The target is a phosphohistidine phosphatase from Candidatus Pelagibacterales.

Target sequence: MRHSKSSWNDHNINDFERPLSNRGKKDIKLIIAFLKKKKITFDLAYISSSKRTKQTFKILKNNISCKKIIYSKKFYLCSESFILNTIKNIKKKYKNILIVNHEPCCKNLVLKLIRKNKLSFIKKKFSTSAIAKLVFSIENWENLKNYSGNLTLFKTPKDFR

Starting minibinder sequence: EEIEEEDDDPEFAQMMAVHSILQHMSRRERRRLARRLRRSPGANSPAVQRAIRLVLSYLYDDDDDDYAAYYNAADLYDQ

Backbone model:
């Protein structure tokens, strides 16, 4: 998931501390309503420690169950390869994983993992508050392979307006 | 609900020093910086790659829902 729309009202704030805009706070609620309707819950969440990613997840977790949450500065503007290596080390008991991160990481992670329709997905904007769901037929996360996932869901706030 | 927070990132302080330079740049200046960093001798290092992503973060998030700005930032990242 990409964080929600951030504010540019204060040009003296560094990027790490830049908060969500009011639009961003409204847009995430559209995604939350969809996730609740689908009864989607999470076992483990990896959240970039930036203010905008933390605020996005704070609004989400007030409405959507998540068993374990990890905040890390190492996820702030990390590569998709770093996220992949992190996923491969997840214990088998955690099946539903949420990642809240930034562009270009979100789009590049999906492109590295999807089995089909890469050219179609390259043309998509991974907008703020967008969520992509990938499903893998694996028993353990250590068996995760590039280009093996089925993209079952890609939703943006625009899809619900 | 179990919450963990990791604060250990030795590269983080270095990234924060770059922020003050970037916040005063124009969109065009940030694009030129990203191209220059990608062409530098150290471009493949993890630190330089993360700096490129920081510069691109300003372009991705400053798009005002502009699809052209988004795809321009994506093109700078893809080689």
């Amino acid at each position: 998931m990409r964080h929600s729309k951030s504010s540019w009202n204060d040009h003296n704030i560094n990027d790490f501390e830049r908060p969500l805009s009011n639009r961003g706070k409204k847009d995430i609620k559209l995604i939350i309503a969809f996730l609740k309707k689908k009864k989607i819950t999470f076992d483990l969440a990896y959240i970039s420690s930036s203010k905008r990613t933390k605020q996005t997840f704070k609004i989400l977790k007030n409405n959507i169950s998540c068993k374990k949450i990890i905040y890390s500065k190492k996820f702030y503007l990390c590569s998709e390869s770093f996220i992949l290596n992190t996923i491969k080390n997840i214990k088998k008991k955690y099946k539903n994983i949420l990642i809240v991160n930034h562009e270009p990481c979100c789009k590049n992670l999906v492109l590295k993992l999807i089995r089909k329709n890469k050219l179609s997905f390259i043309k998509k904007k991974f907008s703020t508050s967008a969520i992509a769901k990938l499903v893998f037929s694996i028993e353990n996360w250590e068996n995760l392979k590039n280009y093996s996932g089925n993209l079952t869901l890609f939703k943006t706030p625009k899809d619900f307006r | 609900e179990e919450i963990e927070e990791e604060d250990d990132d030795p590269e983080f302080a270095q990234m924060m020093a770059v922020h003050s330079i970037l916040q005063h740049m124009s969109r065009r200046e940030r694009r030129r910086l990203a191209r220059r960093l990608r062409r530098s001798p150290g471009a493949n290092s993890p630190a330089v790659q993360r700096a490129i992503r920081l510069v691109l973060s300003y372009l991705y998030d400053d798009d005002d829902d502009d699809y052209a700005a988004y795809y321009n930032a994506a093109d700078l990242y893809d080689q």

All structures and outcomes below are model predictions, and none was measured in an experiment.

## Step 1: Met16Gln

Met16Gln was predicted to be tolerated. In the binder's first helix, Met16 had rested against target Phe16, whereas glutamine only grazed that ring and Asn14. This hydrophobic contact apparently mattered little, and the starting design remained the current lead.

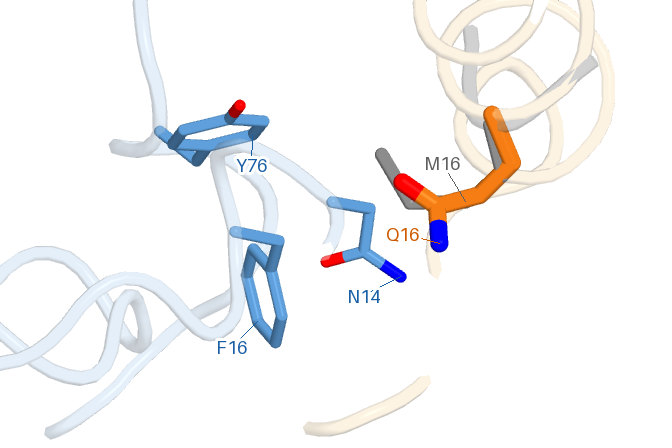
Met16Gln near target Asn14, Phe16 and Tyr76, with the old side chain in gray, the new one in orange and target residues in blue. The close-ups each come from a single predicted structure, whose polar contacts are dashed; a bond that most other predictions lack is treated as absent in the text.

## Step 2: Glu1Arg + Arg53Glu

Glu1Arg + Arg53Glu brought a large predicted loss. The binder's N-terminal Glu1 had formed a salt bridge with target Lys61. Arg53, in the third helix, had hydrogen-bonded to the backbone of target Leu77 and lain against Leu77, Cys78, Ser79 and Pro104. The variant could not be placed reliably on the target, and either charge reversal could have been responsible. Both were dropped.

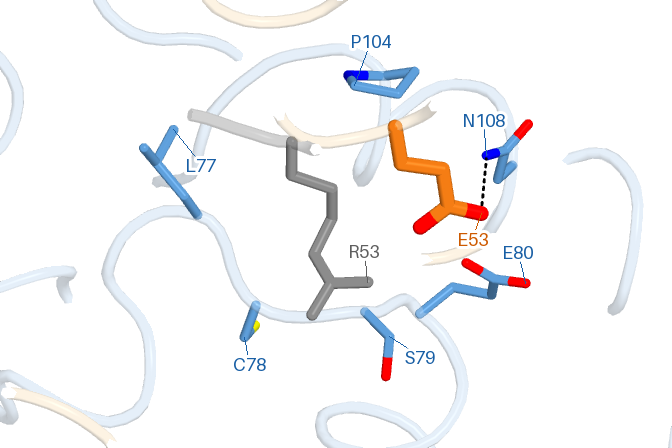
Arg53Glu beside target Leu77, Cys78, Ser79, Glu80 and Pro104.

## Step 3: Asp7Tyr

Predicted affinity held steady with Asp7Tyr. Asp7, in the loop after the binder's strand, had hardly reached target Lys73. Tyrosine lay against both Lys73 and Lys74, while the salt bridge to target Lys61 passed from binder Glu1 to Glu2. The added contact gave no net benefit and was not kept.

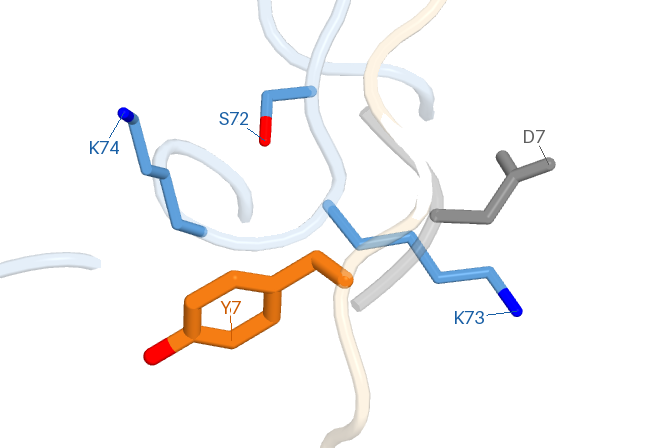
Asp7Tyr beside target Ser72, Lys73 and Lys74.

## Step 4: Arg53Lys + Leu54Gln

With Arg53Lys + Leu54Gln, the design was far less likely to bind, by the model. No dependable binding position emerged. Lysine preserved the charge of binder Arg53 but lacked its broad hydrogen-bonding group, while glutamine made position 54 polar where leucine had nestled against target Asp15 and Leu77. Either could have unsettled the third helix on the target, and the pair was discarded.

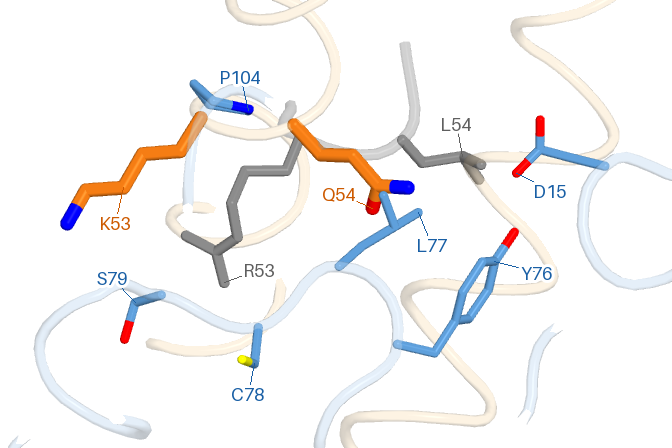
Arg53Lys + Leu54Gln laid onto the earlier design's pose, near target Asp15, Tyr76, Leu77 and Pro104.

## Step 5: Asp61Gly

Asp61Gly was predicted to be advantageous. In the loop after the binder's third helix, Asp61 had formed salt bridges with target Arg2, Arg18 and Arg52 and contacted Trp8, but it also sat near the like charge of target Asp15. Glycine made only glancing contacts. Binder Tyr58 gained a hydrogen bond to the Asp15 backbone, and binder Asp62 gained one through its own backbone to Arg2.

Relief of repulsion, or a more flexible loop, may have outweighed the lost salt bridges. This variant became the current lead.

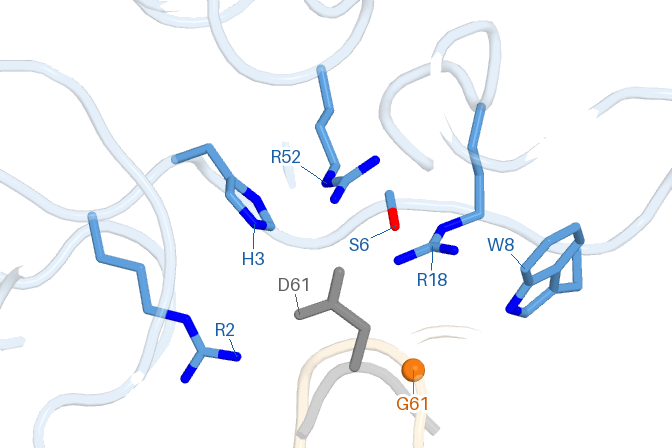
Asp61Gly among target Arg2, Trp8, Arg18 and Arg52.

## Step 6: Glu4Asp + Arg53Lys

Predicted affinity fell sharply with Glu4Asp + Arg53Lys. Binder Glu4 had paired its backbone with target Ile69 and Tyr71 and formed a salt bridge with Lys68, while binder Arg53 engaged Leu77 and Pro104. Both charges were conserved, yet the modelled complex was too uncertain to interpret. The recurrence of Arg53Lys cast suspicion on it, although the shorter aspartate could also have contributed. Neither was retained.

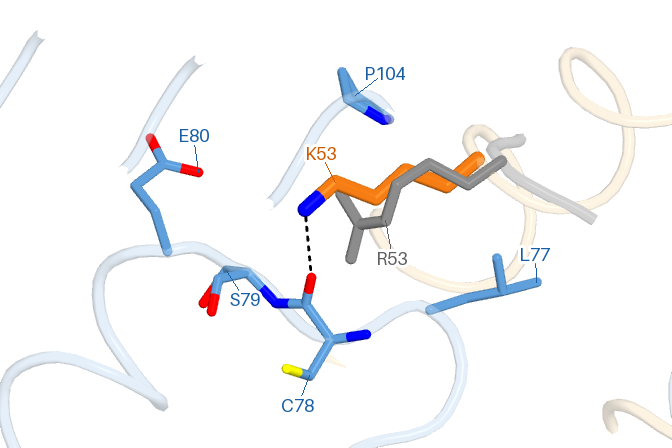
Arg53Lys beside target Leu77, Cys78, Ser79, Glu80 and Pro104.

## Step 7: Ser57Ile + Tyr77Glu

Ser57Ile + Tyr77Glu produced a predicted gain. In the binder's third helix, Ser57 had hydrogen-bonded to target Asp15. Isoleucine instead fitted against Trp8, Asp15 and Leu77, and binder His19 picked up contacts with Asp15 and Tyr76. Position 77, in the binder's fourth helix, had no lasting target contact before or after.

Better nonpolar packing between the tryptophan and leucine was a plausible explanation, but neither mutation was tested alone. Both entered the current lead.

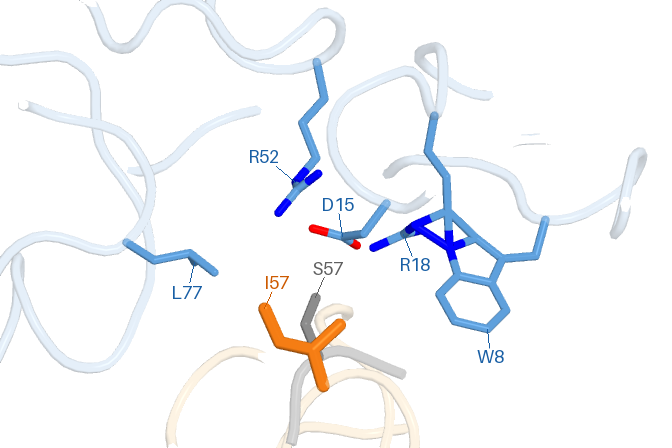
Ser57Ile among target Trp8, Asp15, Arg18, Arg52 and Leu77.

## Step 8: Glu4Gln + Asp9Gln

Glu4Gln + Asp9Gln was predicted to be severely damaging. Gln4 preserved the binder's strand pairing but lost the salt bridge to target Lys68. In the following loop, Asp9 had lain against target Lys73 and Lys74, whereas Gln9 held no stable contact. Binder Glu6 and Arg50 also lost their hydrogen bonds to the Lys73 backbone. Removing negative charge beside this lysine-rich edge may have loosened it, and the pair was set aside.

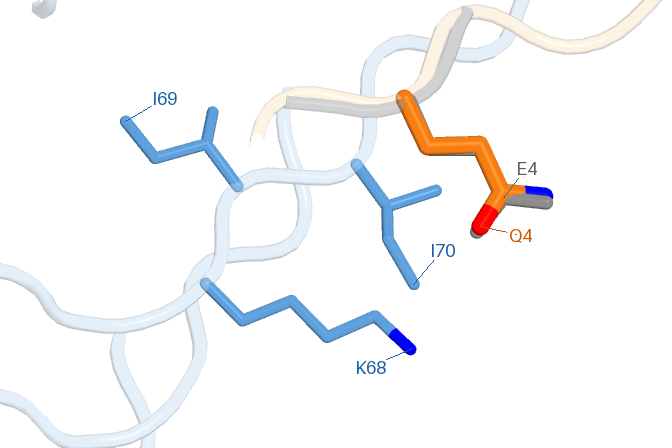
Glu4Gln beside target Lys68, Ile69 and Ile70.

## Step 9: Phe12Asn

Phe12Asn made binding much less likely, by the model. Phe12, in the binder's first helix, had pressed against target Phe16 and Lys73. The small, polar asparagine reached only Lys73, and the hydrogen bonds from binder Glu6 and Arg50 to that lysine's backbone disappeared. The ring seemed to support its neighbours as well as cover Phe16, so phenylalanine stayed.

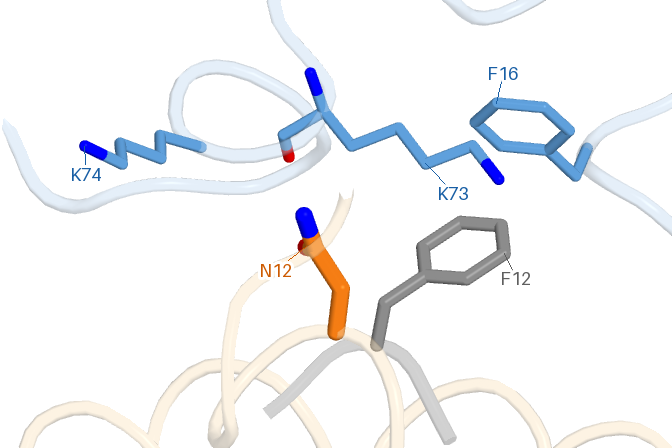
Phe12Asn near target Phe16, Lys73 and Lys74.

## Step 10: Ile3Glu

Predicted affinity fell with Ile3Glu. Ile3, in the binder's strand, had packed against target Ile69 and Tyr71. Glutamate made backbone hydrogen bonds to those residues instead, and the contacts of binder Glu1 and Glu2 rearranged, suggesting a slip in strand register. A branched hydrophobic side chain probably suited this nonpolar spot better, and Ile3 was kept.

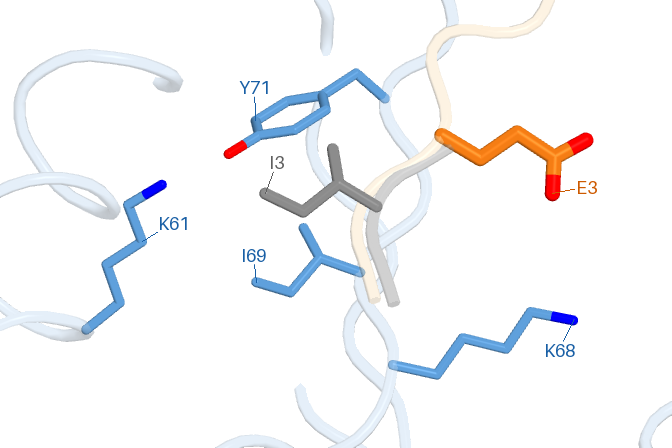
Ile3Glu near target Lys61, Lys68, Ile69 and Tyr71.

## Step 11: Arg53Glu + Asp63Trp

A large predicted loss followed Arg53Glu + Asp63Trp. The variant had no trustworthy placement. Glutamate could not have donated binder Arg53's side-chain hydrogen bond to the target Leu77 backbone. Tryptophan added bulk to a binder loop where Asp63 had only skimmed target residues such as Arg2, Lys5 and Arg18. Every variant lacking Arg53 had fared very poorly, though always alongside another mutation. The current lead was unchanged.

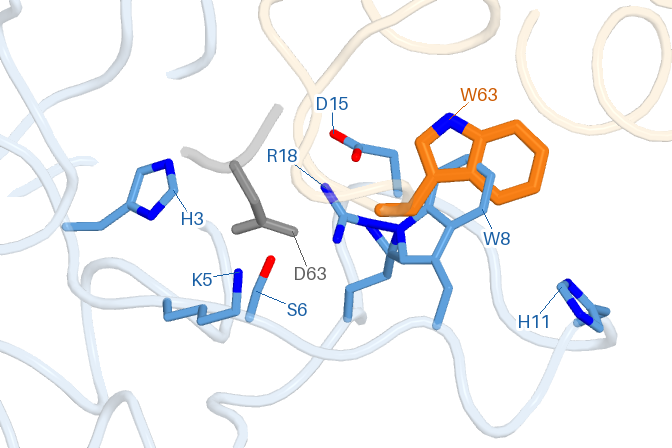
Asp63Trp laid onto the earlier design's pose, near target His3, Lys5, Ser6, Trp8 and Arg18.

## Step 12: Phe12Gln

Phe12Gln was predicted to be highly damaging. Glutamine lost contact with target Phe16 and scarcely met Lys73, and binder Met16 came away from Phe16 too. Although longer than asparagine, it did not replace the ring either, supporting a need for a large nonpolar surface here. It was not adopted.

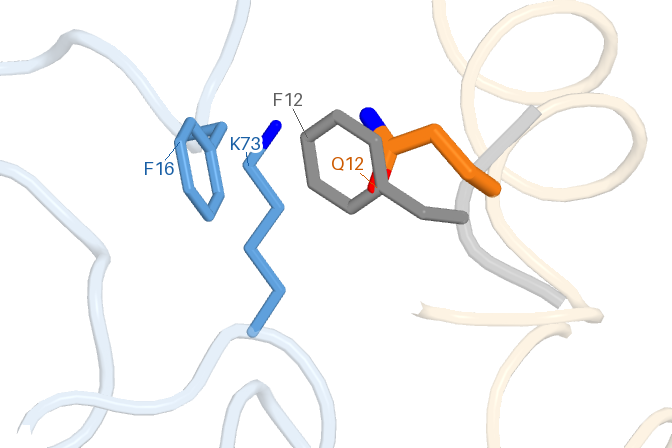
Phe12Gln near target Phe16 and Lys73.

## Step 13: His19Asp

Predicted affinity rose with His19Asp. In the binder's first helix, His19 had touched target Asn14, Asp15 and Tyr76 and hydrogen-bonded to Tyr76. Aspartate kept the Asn14 contact and formed a hydrogen bond with the Asp15 backbone. Meanwhile, binder Arg53 gained packing against target Leu77, a hydrogen bond to the Cys78 backbone and a salt bridge with Glu80.

Aspartate is a good acceptor for a backbone amide, and its smaller size may have let the helices settle more favorably. The variant became the current lead.

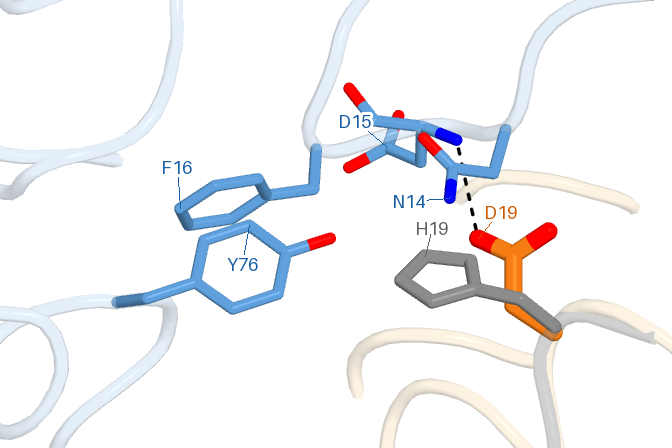
His19Asp beside target Asn14, Asp15, Phe16 and Tyr76.

## Step 14: Glu2Tyr + Asp8Asn

Glu2Tyr + Asp8Asn left predicted affinity essentially unchanged. In the binder's strand, Tyr2 gave up the salt bridge and packing with target Lys68 but maintained backbone pairing with Lys67 and Ile69. Loop position 8 only brushed target Lys74 with either side chain. Neither charge appeared essential, and the pair was not carried forward.

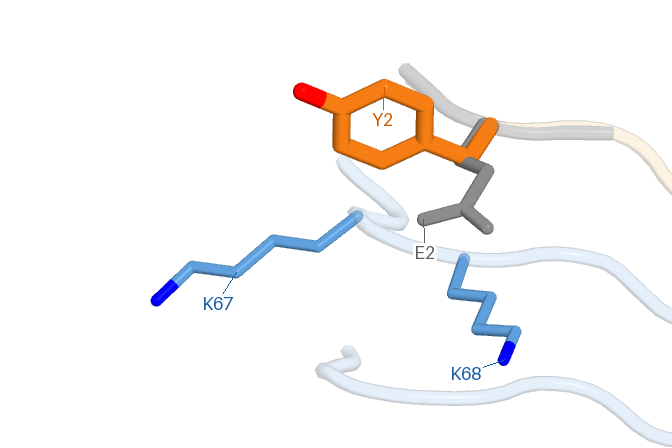
Glu2Tyr beside target Lys67 and Lys68.

## Step 15: Met15Ile + Leu76Ala

Met15Ile + Leu76Ala gave neither a predicted gain nor a loss. In the binder's first helix, isoleucine retained methionine's contact with target Tyr76 but no longer reached Leu77. Position 76, in the binder's fourth helix, had no persistent target contact either way. Binder Arg53 lost its bonds to the Leu77 backbone and Glu80, suggesting that these were individually dispensable. The current lead stood.

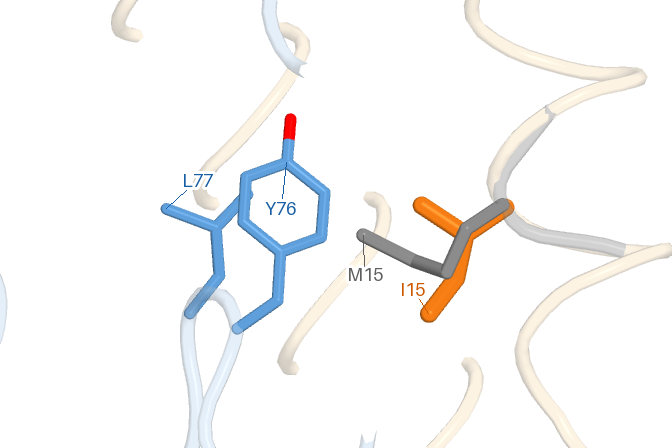
Met15Ile beside target Tyr76 and Leu77.

## Step 16: Glu2Tyr

On its own, Glu2Tyr was predicted to be tolerated. The binder's strand stayed paired with target Lys67 and Ile69, and this time tyrosine lay against Lys68. The backbone seemed to matter more here than the salt bridge. With no clear gain, Glu2 remained.

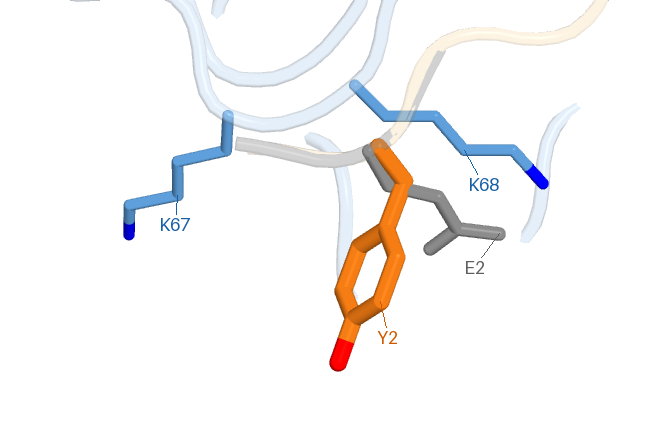
Glu2Tyr near target Lys67 and Lys68.

## Step 17: Glu4Gln + Asp8Glu

With Glu4Gln + Asp8Glu, the design was about as likely to bind, by the model. Binder Gln4 again lost the salt bridge to target Lys68 while keeping its backbone pairing, and binder Glu8 stayed at the fringe of Lys74. This pointed to Asp9Gln as the likelier cause of the loss in step 8, although the current lead had changed in between. Neither mutation was kept.

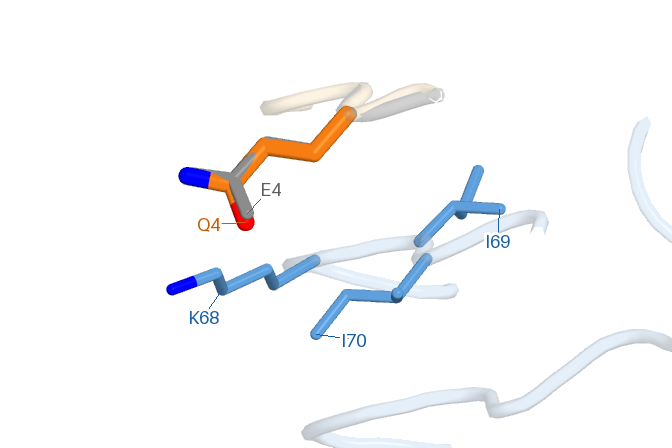
Glu4Gln near target Lys68, Ile69 and Ile70.

## Step 18: Asp7Ser + Asp64Arg

Asp7Ser + Asp64Arg was predicted to be neutral. Binder Ser7 made less contact with target Lys73 than aspartate had. In the loop after the binder's third helix, Asp64 had touched target Ser127 and hydrogen-bonded to Thr128, whereas Arg64 bonded through its backbone to Arg2. Binder Asp63 gained hydrogen bonds to target Ser6, so the loop may have compensated by rearranging. The current lead was retained.

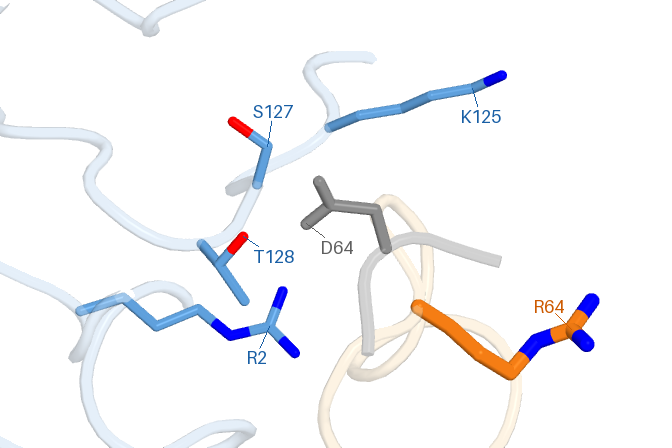
Asp64Arg near target Arg2, Lys125, Ser127 and Thr128.

## Step 19: Leu54Tyr

Leu54Tyr resulted in a predicted loss. In the binder's third helix, leucine had fitted against target Asp15 and Leu77, whereas tyrosine contacted Tyr76 and Leu77. Binder Met15 lost its contact with Leu77, and binder Asp19 lost its hydrogen bond to the Asp15 backbone. The larger ring probably displaced these neighbours, and Leu54 was kept.

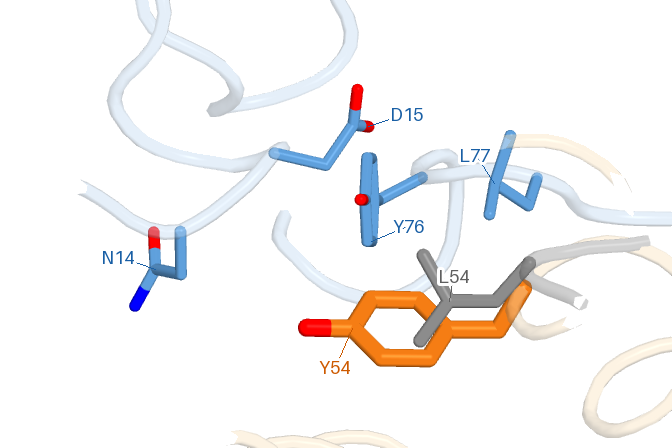
Leu54Tyr among target Asn14, Asp15, Tyr76 and Leu77.

## The final design

The best design came from step 13 and carried His19Asp + Ser57Ile + Asp61Gly + Tyr77Glu. It showed a large predicted gain over the start, with a confidently modelled interface.

Final sequence: EEIEEEDDDPEFAQMMAVDSILQHMSRRERRRLARRLRRSPGANSPAVQRAIRLVLIYLYGDDDDDYAAYYNAADLEDQ

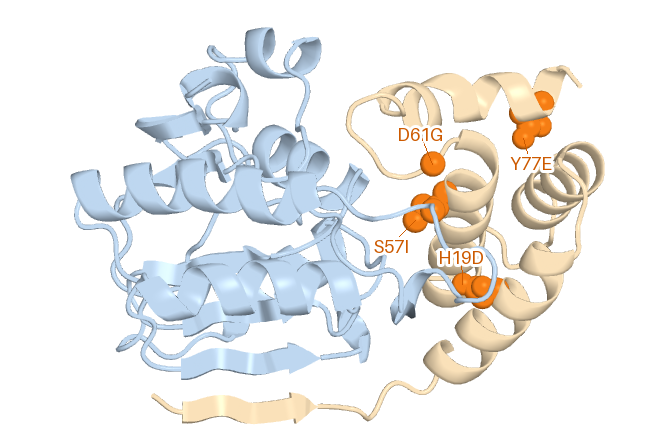
The whole final complex, with the target in pale blue, the binder in pale orange and side chains that differ from the start as orange spheres.

The predictions favored a binder strand paired along target Lys67 to Lys73, with hydrophobic Ile3 against Ile69 and Tyr71. Binder positions 2 and 4 could give up their salt bridges while backbone pairing persisted, but the acidic Asp9 beside target Lys73 and Lys74 appeared worth preserving.

On the binder's helices, they favored aromatic Phe12 against target Phe16, a small acceptor at position 19 for the Asp15 backbone, and aliphatic Leu54 and Ile57 around target Leu77, with Ile57 also reaching Trp8. Arginine was the safest choice at position 53, facing target Leu77 to Glu80 and Pro104. The evidence for Ile57 and Arg53 came only from paired mutations. In the following loop, glycine was preferred at position 61, with Asp62 in the final design meeting target Arg2 and Arg52.

The predictions argued against polar replacements for binder Ile3 or Phe12, a bulky ring at position 54, lysine or glutamate at 53, and aspartate at 61 close to target Asp15.